Student: The surface this minibinder covers, on a toxin from Aurantimonas sp. 22II-16-19i, mixes helices and loops bearing basic and aromatic side chains.

Target: MKIAWSDEKDAILKQQYGFGFDRVVVALSAERLLDERAHPNRVRYPHQYQWIVEIDGYAWVVPFVRRADGVFFKTMYPSRKATKHYLESRK

Starting binder: GLDKQLDLAEDAMTYVRDALADPEIGLSKADYKKLKKLFNKLNKELMKEFAKQPNGRPKAIEKSGMQNKKMKKILKQVKKLAKEVKKIVNQ

Here is the predicted structure of the unmutated complex.
């Protein structure tokens, strides 16, 4: 499985958050994948899915689309709601 | 309460983020440029408030309460941004 993303988006994310998509790859390799779910707006975005990953004790939502040989990351953002649901409820 | 306001603000930012990433959403180039700049500004302001915690977790927002004037102003701007995007998108 290949993981790909836009270099332009990655640069924007690094400017916004101080890191980019490579931290998601690290999190996946460290078994920090918390969940996979369909995009909440199934009508408008029926082919998008989301990985929920733990980075530095916080949950990040990583929207992606499937490709023939892997996945393409669209973006990433921290989620207060996902952190409460996946990390604070996992006692 | 603050918890509910923060959840609503996250929903609003997620809605705007999806709209800006959707090439078929129907935003003019001028509207896209203006809204993207405002979104990036507000997202950065939110991350700045989150990063005030020593461990990098966004606990400051969850503990600041409704008296945090800067946070209340940011949340109002987030709601306004989402409303503006919905108005343009829904026609």

Tutor: The binder's first helix runs along target R80, K81, K84, Y77 and Y45. All structures and binding effects here are computed, not measured. Each step is compared with the parent sequence, the best binder so far.

Student: How does D3S+N43W+R57I affect recognition of the target?

Tutor: Predicted recognition suffers badly. In the parent, binder D3 forms salt bridges with target R80 and K84, binder N43 hydrogen-bonds to target Y17, and binder R57 pairs with target E88. Losing those charges may matter, but the variant has no reliable pose to inspect.

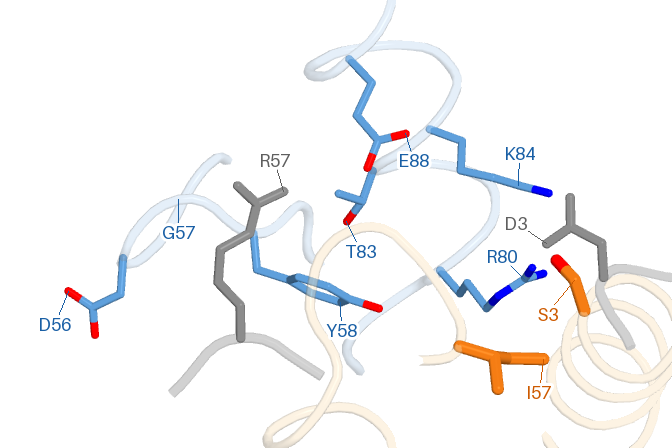
D3S and R57I overlaid on the parent pose near target R80, K84 and E88, with old side chains gray, new ones orange and target residues blue. These views use one predicted model apiece and draw its polar contacts as dashes; only those that persist from model to model count as bonds in the text.

Student: Should L6Y+D18Y+A19V be avoided?

Tutor: Yes, predicted binding drops sharply, and no convincing complex forms. Binder L6 normally rests against target R80, while binder D18 hydrogen-bonds to target H39 and Y45, the latter grazed by binder A19. Larger side chains may fit poorly here.

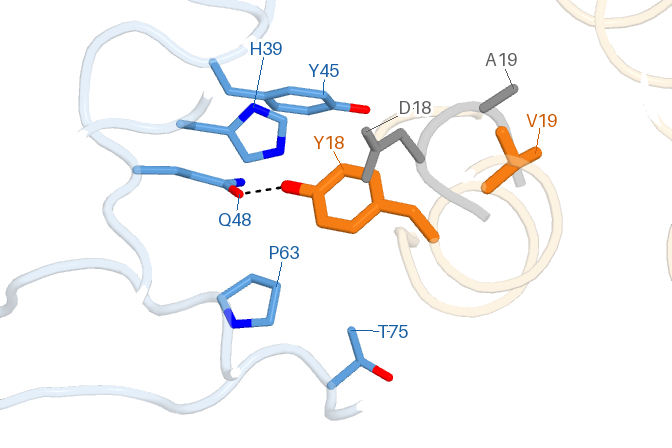
D18Y and A19V beside target H39 and Y45.

Student: True or false: D3E+M47G+R57M makes a weaker binder.

Tutor: True, it is predicted to be weaker. Binder E3 keeps the salt bridge to target K84 but loses that to R80. Glycine gives up binder M47's packing against target Y17 and P78, and methionine cannot pair with target E88. Any of these losses could contribute.

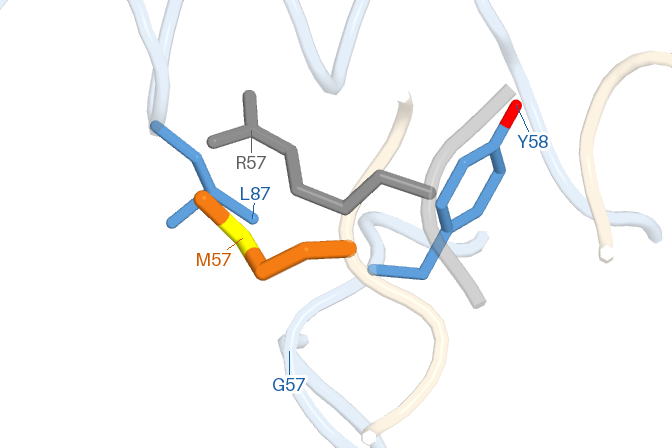
R57M near target Y58 and L87, with the old binder overlaid on the new pose.

Student: I'm deciding whether to order D7N+E10V+N40D. Does it bind better or worse than the parent sequence?

Tutor: Much worse in the prediction, with no dependable pose. Binder D7 pairs with target R80 and K84; binder E10 hydrogen-bonds to target S79 and the backbone of R80 and K81. Removing both acids plausibly unseats the helix. Binder N40 only brushes target Q16.

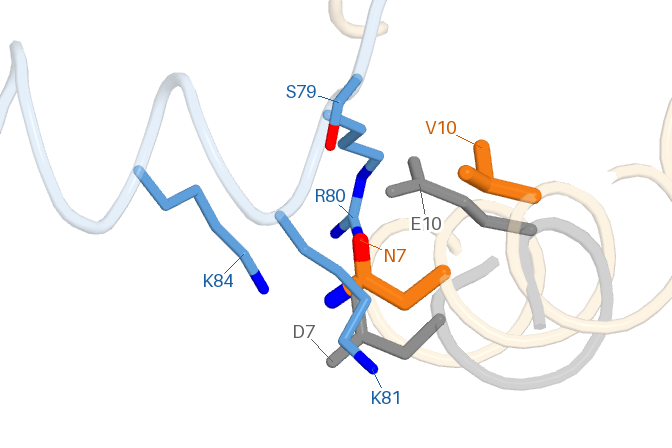
E10V and D7N overlaid on the parent pose at target S79, R80, K81 and K84.

Student: Is D7Q+E10T+R17W an upgrade?

Tutor: No, it's a large predicted downgrade, and the pose is uncertain. The same acids are gone, and polar replacements apparently cannot compensate. Tryptophan also replaces binder R17 against target Y77, though its effect can't be separated.

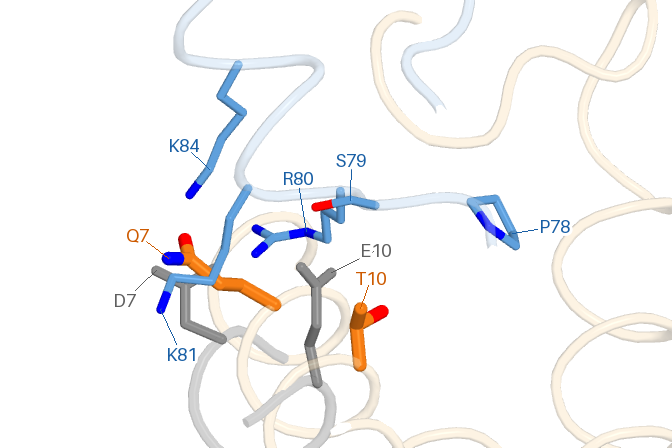
E10T and D7Q overlaid on the parent pose at target S79, R80 and K81.

Student: Could you help me understand the effect of E10Q+R17K+N43S?

Tutor: Modelled recognition deteriorates greatly, leaving no trustworthy pose. Glutamine has roughly binder E10's shape, suggesting that charge matters beside the target's backbone NH groups. However, the binder residues contacting target Y77 and Y17 change too.

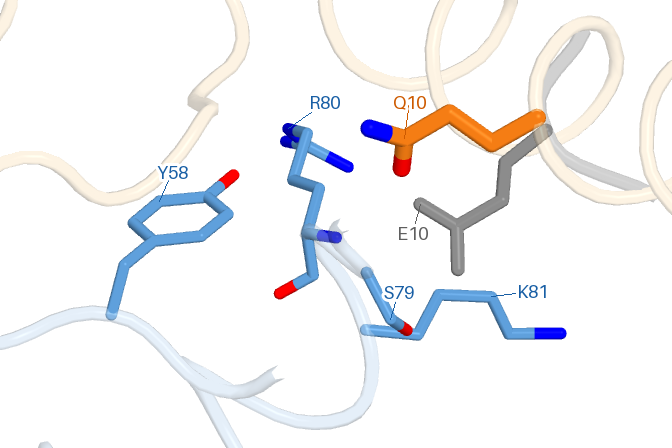
E10Q overlaid on the parent pose beside target S79, R80 and K81.

Student: Should I avoid R17Y+I25K+L46G+P54F?

Tutor: No, it boosts predicted binding and becomes the parent sequence. Binder Y17 packs against target Y77 as arginine did, now offering an aromatic partner. Binder I25 lay against target R44; the lysine hydrogen-bonds to it through its backbone and leans on target Y45. Binder positions 46 and 54 make no lasting contact.

The pose also shifts: the backbone of binder L20 and A21 reaches target K9, and A21 meets target T75, while binder D22 and R57 lose their salt bridges. No single mutation can take the credit.

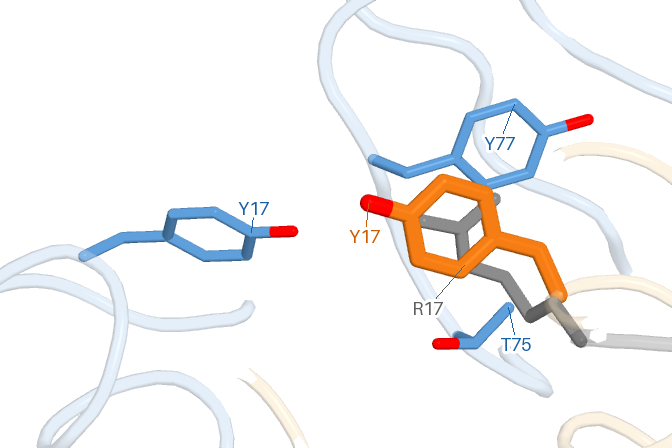
R17Y beside target Y17, T75 and Y77.

Student: True or false: D7Q+E10D+A21Q weakens binding.

Tutor: True, computed binding is far weaker, with no credible pose. Binder position 7 loses its charge, and position 10 keeps its charge on a shorter side chain. Glutamine may also be too large where binder A21 meets target T75.

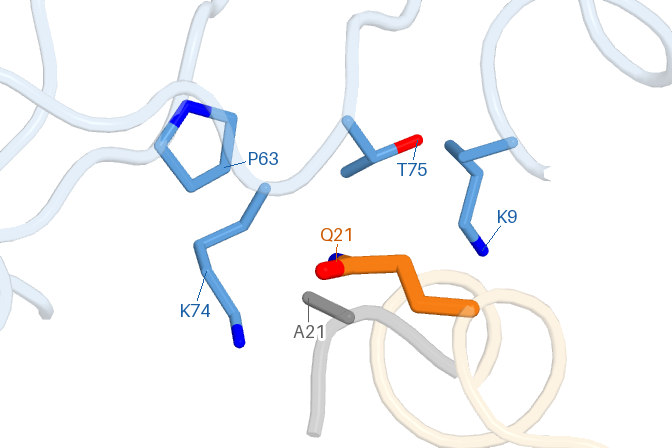
A21Q near target K9, K74 and T75.

Student: If I order D3E+A21L+K25R+D31T, should I expect better or worse binding?

Tutor: Worse, by the prediction. Binder E3 keeps the salt bridges to target R80 and K84, but binder L21 trades target K9 and T75 for Y45 and P63. Binder T31 loses the aspartate's salt bridge to target R44, while binder R25 puts positive charge close to that arginine, probably an unfavorable combination.

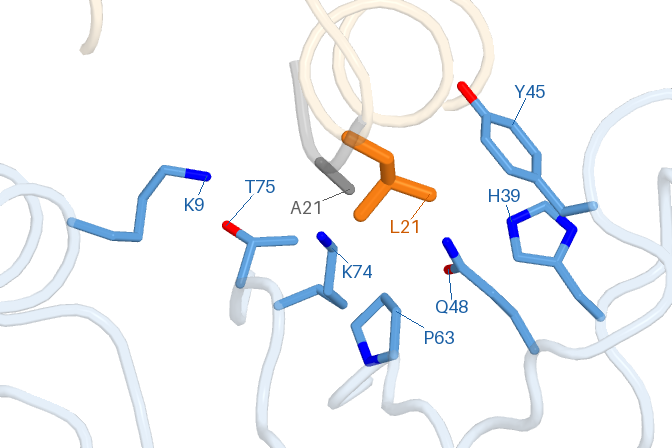
A21L among target K9, Y45, P63 and T75.

Student: Is L6W+E10N+D18E an upgrade on the parent sequence?

Tutor: No, it's a steep predicted downgrade, and the binder cannot be placed reliably. The mutations alter the binder's packing on target R80 and its hydrogen-bonding sites at target S79 and H39, so the cause is unresolved.

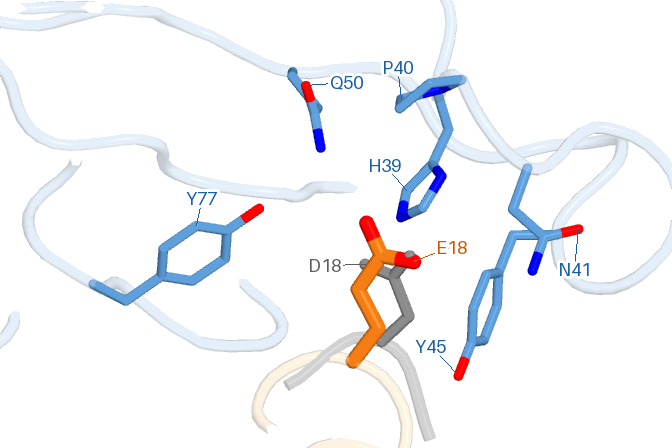
D18E near target H39, Y45 and Y77.

Student: What does L6F+D18E+A60F do to recognition?

Tutor: Predicted recognition suffers greatly. Binder F6 still lies against target R80. Binder E18 hydrogen-bonds to target H39, Q50 and Y77 but leaves Y45. Binder A60 nestled against target I12, Q15 and Q16, whereas phenylalanine touches only I12, which binder I61 loses. The extra bulk may hold that helix away.

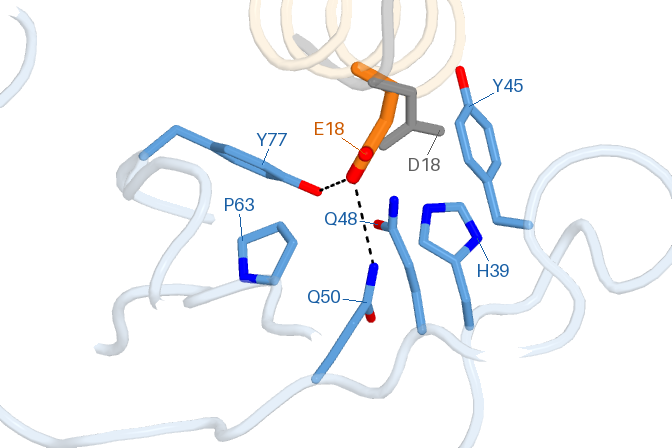
D18E among target H39, Y45, Q50 and Y77.

Student: Should A21L+D22N+A60T be avoided?

Tutor: Yes, modelled binding falls steeply. The pose shifts, with binder L21 exchanging its hydrogen bond to target K9 for one to K74. Binder N22 turns glancing contacts into packing on target Y45 and a hydrogen bond to Q48, but binder T60 barely reaches target I12. Enlarging these alanines seems to disturb the fit despite the new contacts.

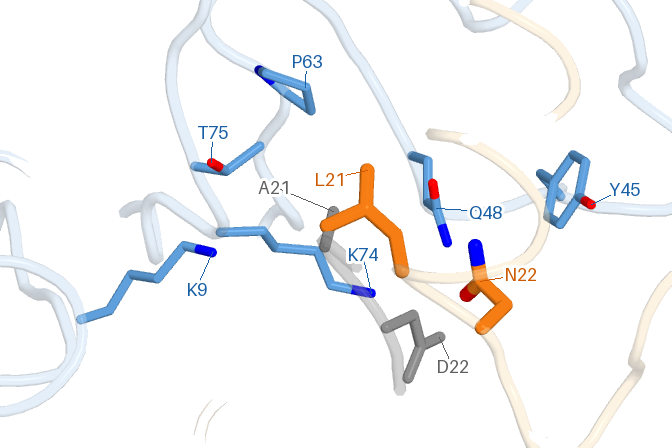
A21L and D22N near target Y45, Q48, K74 and T75.

Student: True or false: T14I+G56R+K86Y makes a weaker binder.

Tutor: False, it is predicted to be stronger and becomes the parent sequence. Binder T14 and G56 hardly touched the target; now isoleucine packs on target Y77 and arginine on target Q16. That added surface may explain the gain, even though binder A21 loses its hydrogen bond to target K9. Binder position 86 has no persistent contact either way.

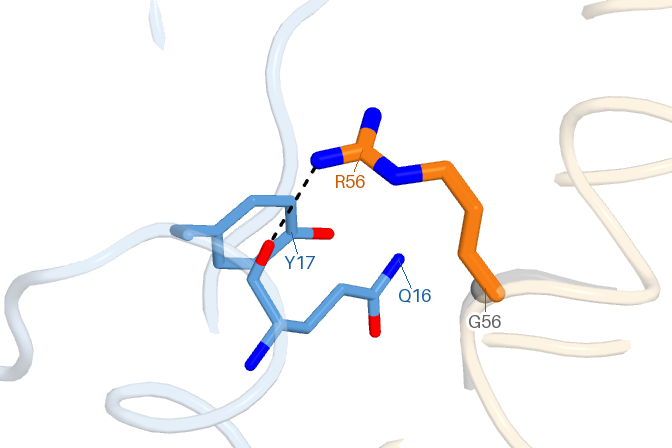
G56R beside target Q16 and Y17.

Student: Suppose I order E10D+I14A+K63E+M71L. Does it bind better or worse?

Tutor: Far worse, as computed. Binder D10 still hydrogen-bonds to target R80's backbone but loses S79 and the K81 backbone, suggesting that aspartate is too short. Binder A14 and E63 keep their respective contacts with target Y77 and Q15, while binder L71 only skims target I12, where methionine packed.

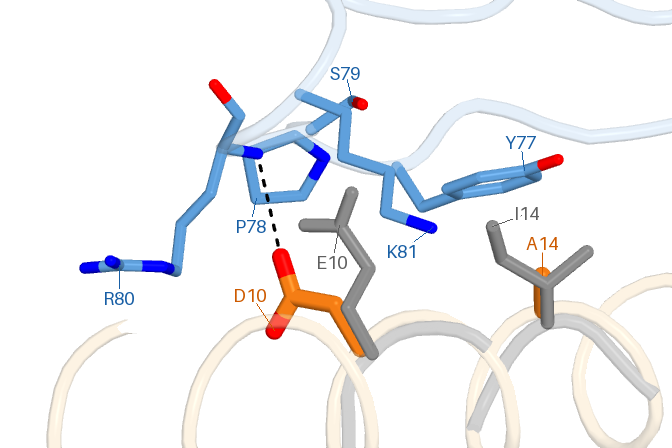
E10D and I14A beside target Y77, S79, R80 and K81.

Student: Is K4E+A9V+N40K an upgrade?

Tutor: Yes, it's a predicted upgrade, and these mutations carry forward. None of these binder positions contacts the target consistently, before or after. Binder Y17 gains a hydrogen bond to target Q16, but the contacts don't show how the mutations help.

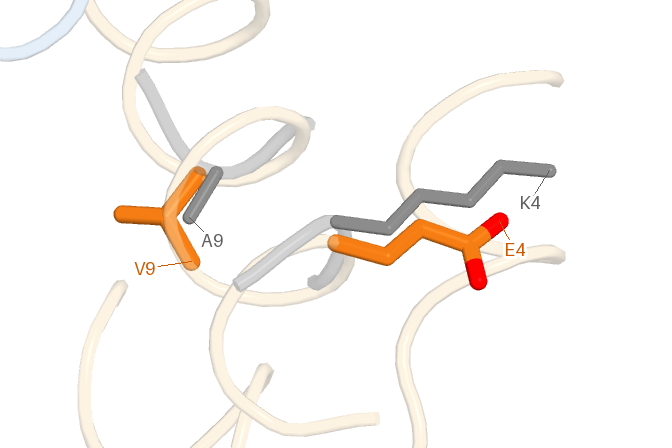
K4E and A9V, with no target residue close enough to be drawn.

Student: I wonder how I14E+R57V+M66T affects recognition.

Tutor: Predicted recognition is essentially unchanged, so the parent sequence stays. Binder E14 still packs on target Y77. Valine loses binder R57's hydrogen bond to target Q16 but removes a positive charge near target K9, effects that may offset. Binder T66 keeps target E8 and loses I12.

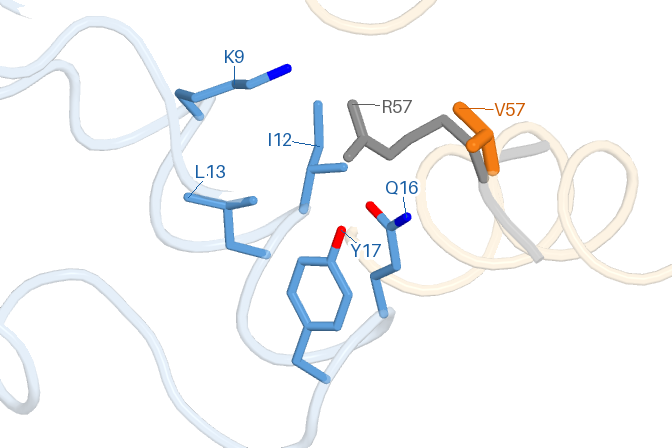
R57V near target K9 and Q16.

Student: Is L6A+E10R+R57Q one to avoid?

Tutor: Yes, expected binding plunges and no clear pose emerges. Binder position 10 now brings positive charge toward target R80 and K81, a likely repulsion. Alanine also offers less surface to target R80, and the binder arginine bonding to target Q16 is replaced.

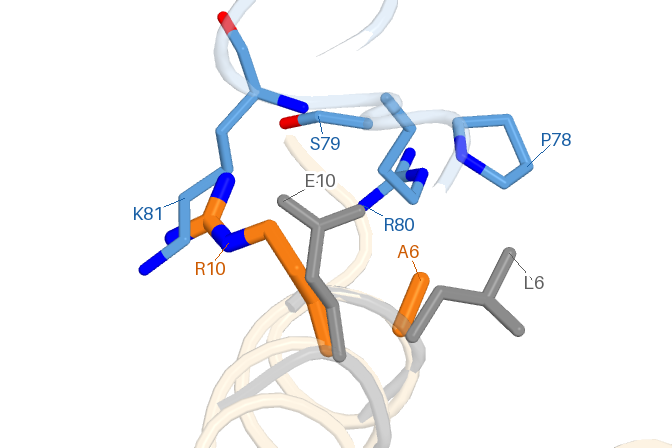
E10R and L6A overlaid on the parent pose at target S79, R80 and K81.

Student: True or false: A19R+A21V+M71L weakens binding.

Tutor: True, it is modelled as much weaker, without a settled pose. Binder A19 sits at the edge of target Y45, binder A21 against target K74 and T75, and binder M71 against target I12. Crowding at 21 would fit the earlier variants, though the other mutations could contribute.

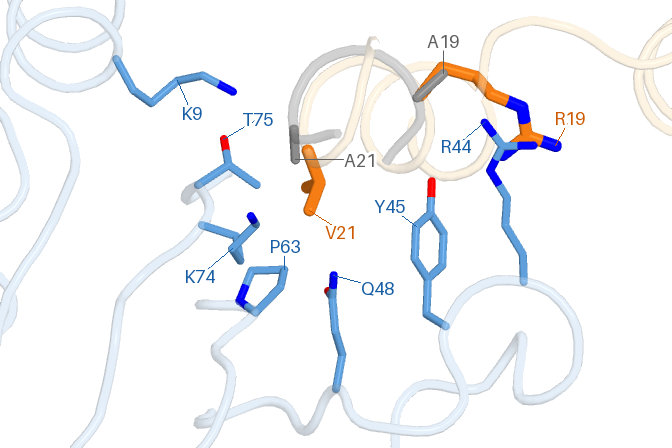
A21V and A19R near target Y45, K74 and T75.

Student: I'm considering ordering L6D+I14E+D18Y+L20E. Is it better or worse than the parent sequence?

Tutor: Predicted binding is far worse. Binder D6 and E14 add salt bridges to target R80 and K81, respectively, though binder D3 loses K84. Binder E20 hydrogen-bonds to target T75 instead of K9. Binder Y18 packs on target H39, P40 and Y45 but forfeits the aspartate's hydrogen bonds, a plausible cost.

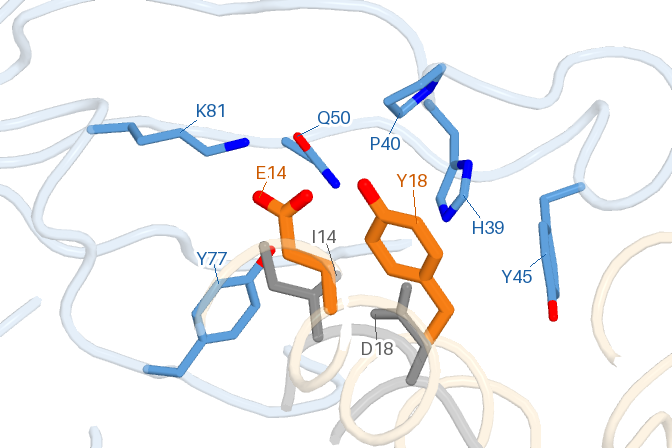
D18Y and I14E near target H39, Y45, Y77 and K81.

Student: Which design is best overall?

Tutor: The one combining R17Y+I25K+L46G+P54F, T14I+G56R+K86Y and K4E+A9V+N40K. It is predicted to bind far better than the start, with a confidently modelled interface.

Final binder: GLDEQLDLVEDAMIYVYDALADPEKGLSKADYKKLKKLFKKLNKEGMKEFAKQFNRRPKAIEKSGMQNKKMKKILKQVKKLAKEVYKIVNQ

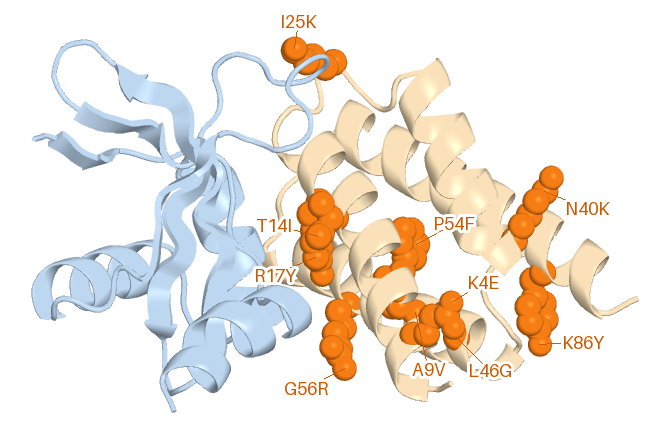
The final complex, with the target pale blue, the binder pale orange and side chains that differ from the start as orange spheres.

Student: So what does this target want from a binder?

Tutor: The predictions favor acidic binder residues at 3, 7, 10 and 11 facing target R80, K81 and K84, with L6 packing alongside. Glutamate's charge and reach appear to suit position 10, and aspartate suits 18, bonding to target H39 and Y45. Binder I14 and Y17 cover target Y77, although 14 seems to tolerate glutamate. Binder K25 meets target R44, binder R56 rests on target Q16, and binder I61, M66 and M71 supply hydrophobic contact with target I12.

The predictions also favor small alanines at binder 21 and 60. Avoid enlarging those or replacing binder L6, E10 or D18, since every variant that does so fares worse. Because the mutations always come in groups, each preference remains an inference.